# Side-chain swaps in a nanobody against a putative glutathione-dependent formaldehyde-activating enzyme

The target was a putative glutathione-dependent formaldehyde-activating enzyme from Actinomycetes.

Target sequence: MSTTDTPSSSSPSLSASPRTRTRTGHCLCGSISYRFDAEPVATVVCHCGHCQRHTGSAFSVNVLVPRHSLHVEGTPKTVQTTGVENGNLRDRQFCGDCGTPIFTVLHEQPDLVIVKAGTLDDRTGIEPSAEVWRRRAQDWIAPAAHRPLFEGDLT

Starting nanobody, numbered sequentially: QVQLQESGGGLVQAGGSLRLSCTTSGFTSSLFMESWFRQAPGEEREFVGAIFVLSGVTYYADSVKGRFTISRDNAKNTFYLQMNSLKTEDTAVYYCAAAYFGFALGFKTEGPNYWGQGTQVTVSS

Structure prediction before any mutation:
């Protein structure tokens, strides 16, 4: 009876394949571009009013990445807003040439930056893992059946 | 009362495996990040790895990458550190830690706002 210690892992999870991919993106005109090589720590749909205004859309798809992994060419313009209910400061960044919303810097979580998903060069495979500020969502947008829903922020 | 409790520490031969558990209780909001740190005698506490609860994404210190794996069981409010191919330099007290969103993350020694009591892991040659 031959038995061998086969090194084959029955769990191909994290230890076998560091599949960190470099992702890139840019604003509409190309004046601002970026790359990051860390996996996003979360991707969320945000229905808050500031996200609606900043994007000019019914919601924003926010890709949360570690700040240390994000490399930016060009200089976005910044407007700072204060969260209506929580007081949290946000630096909402956009291209000064074309207006594209690109990033949001979270003052309460300085280790992360939000990248606006629509600016990614490869937008395939984006799967939001939660929705936040659901109580501000437009009535015609049904909640996804398989995602956690937060009436307010992630807290 | 917010509590984190480690279990599963002990003595193991070099090359062996050990699985640590951390059970969380008393939290009033969803946790954002769960992490492991360790401290060897006479050394500073160092980051081992973390898991982000919403995405399942994990990060590891270079010294343990490929050998250690973090996972969680949502139903049991428990997360785990599976340690394989253990070396004598892995000997340390291992701490679990957790953070809400809006607090500094466990990438920094001052990051997590909740800590367990620690469990000893000893790797013998």
């Amino acid at each position: 009876m031959s038995t061998t210690d086969t090194p084959s892992s029955s769990s191909p999870s994290l230890s076998a394949s560091p599949r960190t991919r470099t992702r890139t993106g840019h604003c509409l005109c190309g004046s601002i571009s970026y790359r990051f090589d860390a996996e996003p720590v979360a991707t969320v749909v945000c229905h808050c009013g500031h996200c609606q205004r900043h994007t000019g859309s019914a919601f924003s798809v926010n890709v949360l990445v570690p700040r240390h992994s994000l490399h930016v060419e060009g200089t976005p313009k910044t407007v700072q807003t204060t969260g209506v209910e929580n007081g949290n400061l946000r630096d909402r960044q956009f291209c000064g040439d074309c207006g594209t919303p690109i990033f949001t810097v979270l003052h309460e979580q300085p280790d992360l930056v939000i990248v606006k998903a629509g600016t990614l060069d490869d937008r395939t495979g984006i799967e939001p893992s939660a929705e936040v500020w659901r109580r501000r969502a437009q009535d015609w947008i049904a909640p996804a059946a398989h995602r956690p829903l937060f009436e307010g922020d992630l807290t | 009362q917010v509590q984190l409790q480690e279990s599963g520490g002990g003595l193991v031969q070099a090359g062996g495996s050990l699985r640590l558990s951390c059970t969380t209780s008393g939290f009033t909001s969803s946790l954002f990040m769960e992490s492991w740190f360790r401290q060897a005698p006479g050394e500073e506490r160092e980051f081992v790895g973390a898991i982000f609860v919403l995405s399942g994404v994990t990060y590891y210190a270079d010294s343990v990458k490929g050998r250690f794996t973090i996972s969680r069981d949502n139903a049991k409010n428990t997360f785990y550190l599976q340690m394989n191919s253990l070396k004598t330099e892995d000997t340390a007290v291992y701490y679990c830690a957790a953070a809400y969103f809006g607090f500094a993350l466990g990438f920094k020694t001052e990051g997590p706002n909740y800590w367990g009591q620690g469990t000893q892991v000893t790797v013998s040659s």

All structures and binding effects described here were computed, not measured.

(1) S55W+V57H+F103N was far inferior by the score to the starting design, which remained the template. In CDR2, S55 had hydrogen-bonded to the backbone of target V41 and V57 had rested against target E39, while the backbone of CDR3 residue F103 had bonded to target Q109. The variant could not be placed reliably on the target. Replacing a small hydroxyl with a bulky indole may have cost the V41 bond and crowded the loop, but no swap was tested alone.

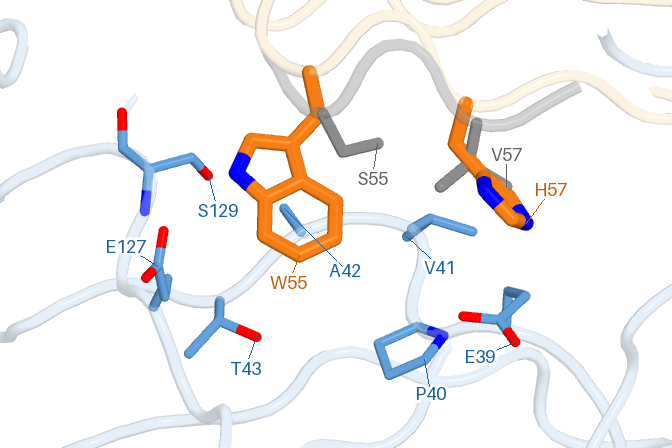
S55W+V57H laid onto the template pose near target E39 and V41, with old side chains gray, new ones orange and target residues blue. In every panel, a dashed line is a polar contact in that particular model; the text goes by what most predictions agree on, which may be fewer bonds.

(2) T58M+F101S+F103Y was predicted to be strongly deleterious. Binder T58 had made no stable contact, whereas F101 in CDR3 had lain against target L106, E108, Q109 and L154. No dependable complex emerged. Serine cannot cover leucines as a phenyl ring does, making F101S a plausible, though unisolated, cause.

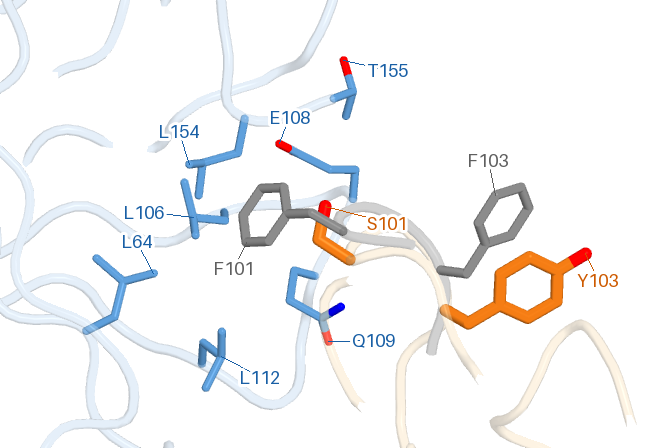
F101S+F103Y overlaid on the template pose, with target L106, E108, Q109 and L154.

(3) F32L alone was markedly inferior by the score. The CDR1 phenylalanine had contacted L112 on a target strand, and with leucine the binding mode became uncertain. Both side chains are hydrophobic, so the position appeared to need the reach or flat face of the ring.

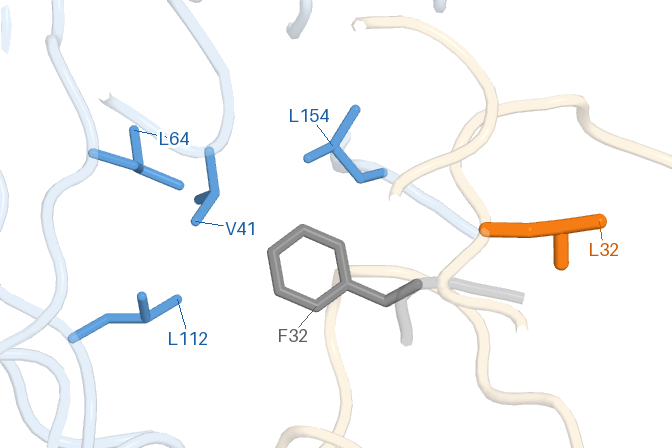
F32L beside target V41, L64, L112 and L154.

(4) For S29L+V57Y, the predicted effect was highly deleterious. S29 in CDR1 had only grazed target T155, and binder V57 had lain against E39 in a target loop. Both swaps added bulk, but without a credible pose this variant alone could not show which was poorly tolerated.

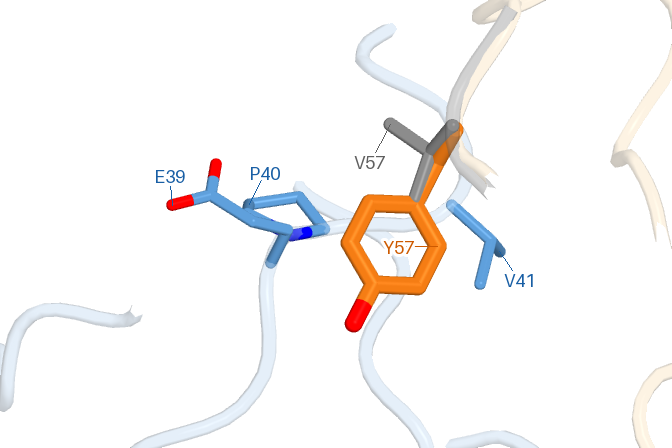
V57Y superimposed on the template pose beside target E39, P40 and V41.

(5) S29L by itself was superior by the score and became the template. Leucine packed against target T155, which serine had scarcely reached, and binder F101 gained contact with target L64. The longer side chain probably covered more of the target's C-terminal residue. This result also implicated V57Y in the previous loss, perhaps because tyrosine was too large beside target E39.

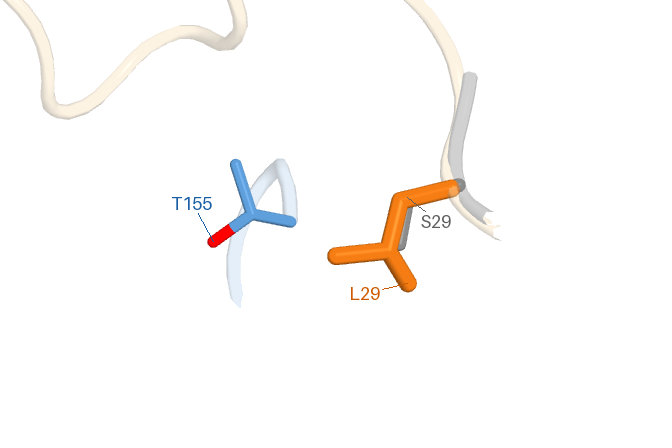
S29L next to target T155, with the earlier binder laid onto the new pose.

(6) T109A was predicted to be neutral and was not carried forward. Neither threonine nor alanine at this CDR3 position touched the target consistently, which fitted the lack of effect.

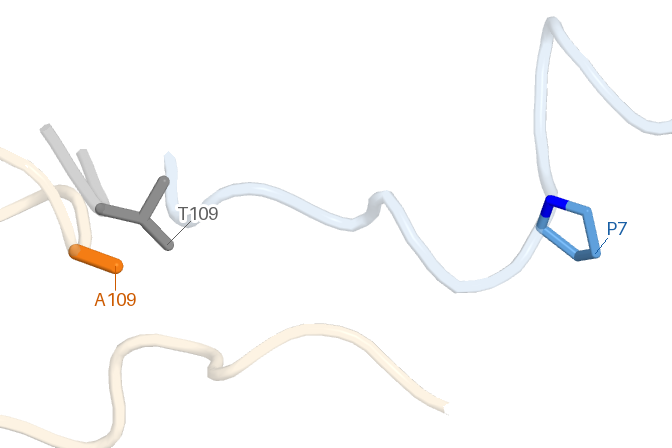
Binder swap T109A, shown with target P7.

(7) F32L, now on the template carrying L29, was again far inferior by the score. Here the ring had contacted target L112 and L154, and its removal left no reliable placement. The added packing at binder position 29 evidently did not compensate.

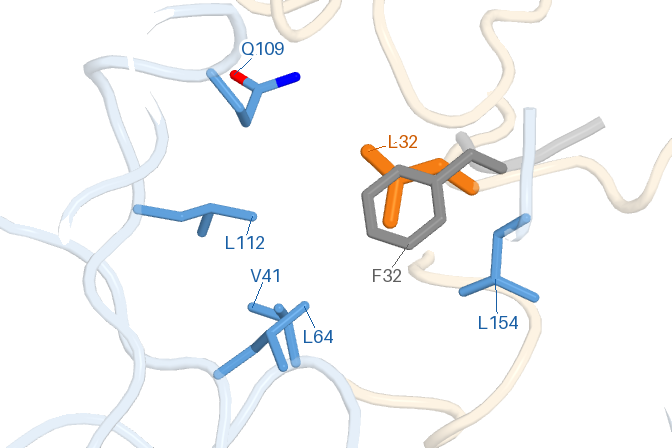
F32L among target V41, L64, Q109, L112 and L154.

(8) L105H was predicted to be severely deleterious. This CDR3 leucine had nestled against target Q109, D111 and L112, with a hydrogen bond from its backbone to D111. The histidine variant had no well-defined pose. A polar, planar imidazole may have been a poor replacement for an aliphatic group beside target L112.

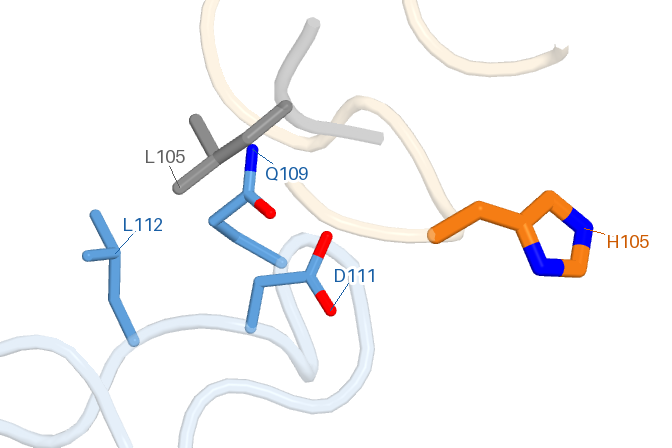
L105H laid onto the template pose near target Q109, D111 and L112.

(9) F103A+A104P was predicted to be beneficial, and both swaps entered the template. A103 kept the backbone hydrogen bond to target Q109, suggesting that the ring was dispensable. Binder A104 had brushed target Q109 and D111, while proline brushed only D111. Elsewhere, binder L54 gained packing with target L154, and binder F107 with target S13. Proline may have stiffened CDR3 in a suitable shape, although its contribution could not be separated from that of F103A.

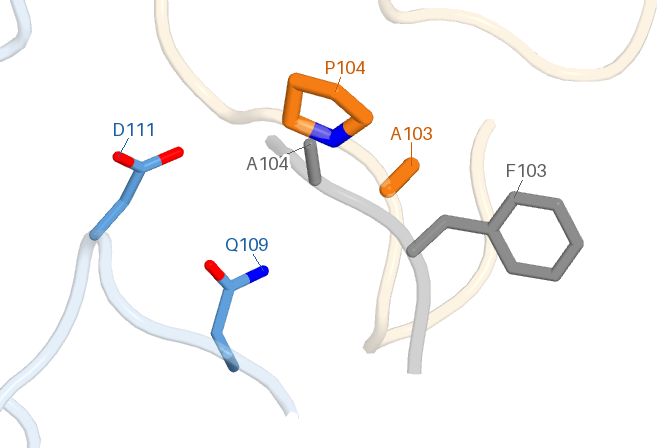
F103A+A104P alongside target Q109 and D111.

(10) By the score, F32Y+F107T was greatly inferior to the new template. Binder F32 had met target V41 and L112, and F107 in CDR3 had lain along target loop residues P12, S13 and L14. The variant's position on the target was unresolved. A hydroxyl in nonpolar surroundings, the loss of a ring against the loop, or both could have been responsible.

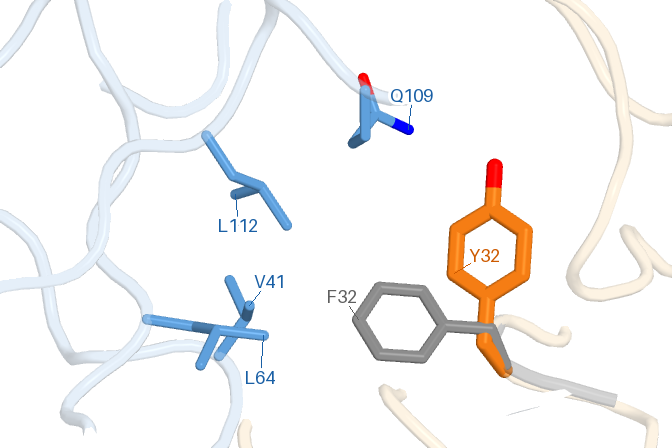
F32Y overlaid on the template pose, with target V41, L64, Q109 and L112.

(11) Y59N+F101W+F107W had a strongly deleterious predicted effect and gave no trustworthy complex. Y59 in CDR2 had touched target L14 and A16 and hydrogen-bonded to the backbone of target E39, a span that asparagine was unlikely to match. Binder F101 had sat among target L64, E108, Q109, L112 and L154, where tryptophan might not fit. The same concern applied to binder position 107, so the cause remained open.

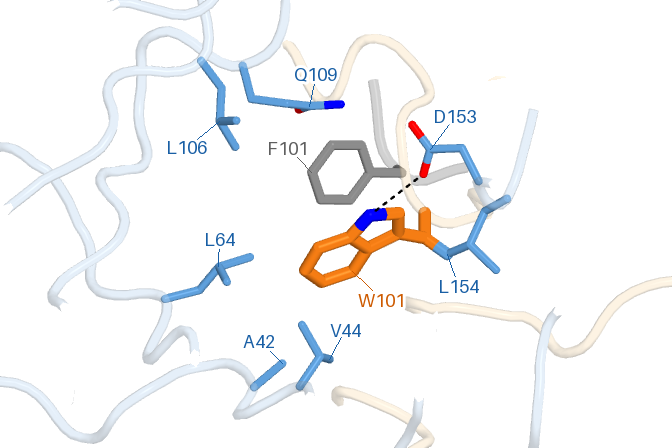
F101W amid target V44, L64, L106, Q109 and L154.

(12) F32L+M33K was far inferior by the score, with no convincing pose. Binder M33 had lacked any lasting target contact, while F32 had engaged target V41 and L112. The earlier results with F32L alone suggested that it sufficed to explain the loss, leaving the lysine's effect unknown.

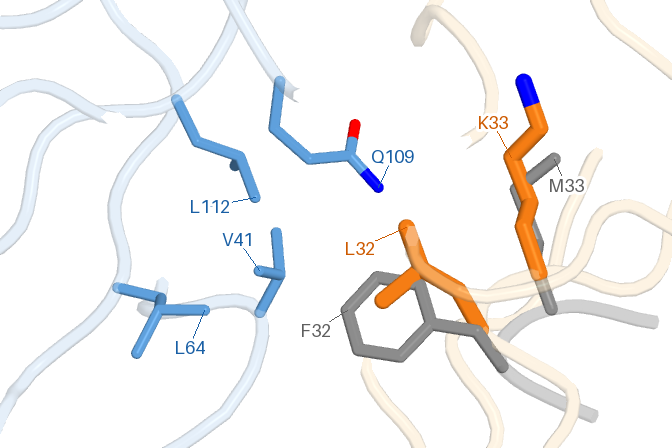
F32L+M33K with target V41, L64, Q109 and L112.

(13) L29R+S30A+M33L was superior by the score and was adopted as the template. In CDR1, R29 packed against target T155, which leucine had by then touched only lightly, and A30 reached target F150, where serine had made no steady contact. Like methionine, L33 had no regular target partner. Binder F47 gained contact with target S11, and binder S55 with target V41, while the hydrogen bond from binder Y59 moved from the backbone of target E39 to that of L14. Binder L54 and F107 lost contact with target F150 and S13, respectively. Arginine's reach and alanine's nonpolar methyl may have suited this edge of the site, but no single swap could be credited.

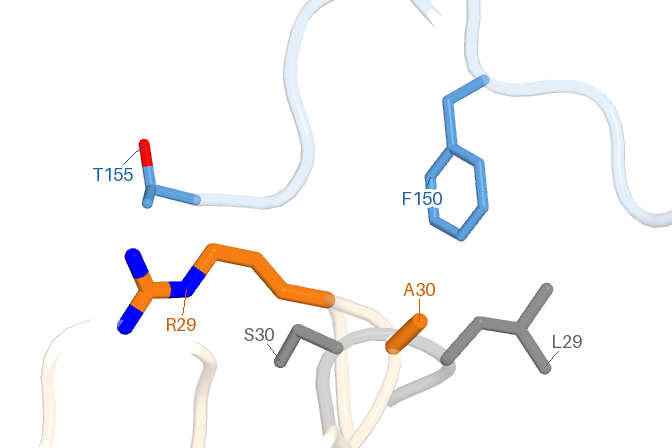
L29R+S30A near target F150 and T155.

(14) F101N+L105F was predicted to be highly deleterious. Binder F101 had contacted target L64, Q109, L112, L154 and T155, and binder L105 had contacted target L14, Q109, D111 and L112. The variant could not be positioned with confidence. Small, polar asparagine probably left the target leucines poorly covered, and the larger ring at 105 may have added crowding.

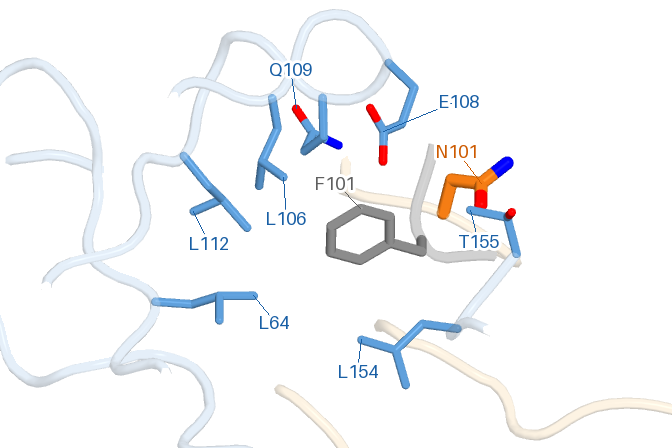
F101N superimposed on the template pose among target L64, Q109, L112 and L154.

(15) F101N+F107D was likewise far inferior by the score and lacked a reliable pose. Besides removing the ring at 101, it put a carboxylate where binder F107 had covered target P12 and L14. Both swaps set polar groups against largely nonpolar surfaces, a likely reason for the loss, though their shares were unknown.

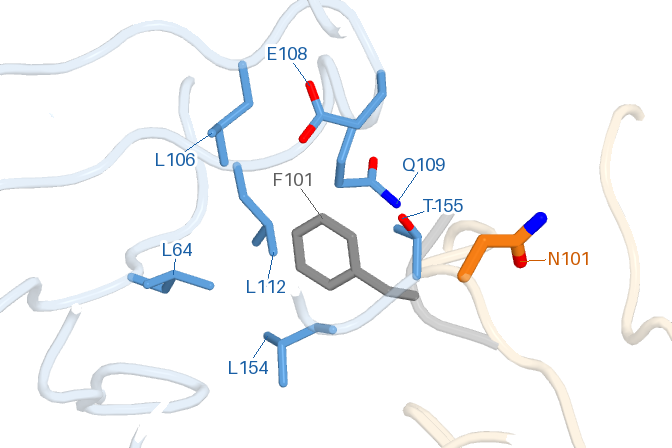
F101N laid onto the template pose, with target L64, L106, L112, L154 and T155.

The best design was variant 13, which carried S29R+S30A+M33L+F103A+A104P relative to the start. It was far superior to the start by the score, and its interface was modelled with confidence.

Final sequence: QVQLQESGGGLVQAGGSLRLSCTTSGFTRALFLESWFRQAPGEEREFVGAIFVLSGVTYYADSVKGRFTISRDNAKNTFYLQMNSLKTEDTAVYYCAAAYFGAPLGFKTEGPNYWGQGTQVTVSS

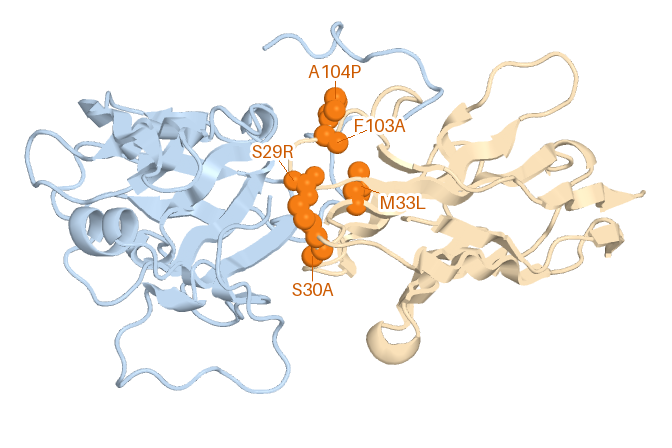
The final complex, with the target pale blue, the binder pale orange and side chains that differ from the start as orange spheres.

Overall, the predictions favored hydrophobic cover of the target's leucine-rich surface: phenylalanine at binder position 32 against target L112, phenylalanine at 101 against target L64, L112 and L154, leucine at 105 against target L14 and L112, and phenylalanine at 107 against target P12 and L14. The evidence was most direct at 32 and 105, which were swapped singly. The CDR3 backbone supplied hydrogen bonds to target Q109 and D111, and alanine with proline was preferred at binder 103 and 104. In CDR1, a long side chain at 29 and alanine at 30, introduced with L33, accompanied added packing on target T155 and F150. CDR2 retained hydrophobic F52 and L54, compact S55 and V57, and hydrogen-bonding Y59. The predictions disfavored leucine at 32 and histidine at 105 and, less certainly, large rings at 55 or 57 and polar residues or tryptophan at 101 or 107.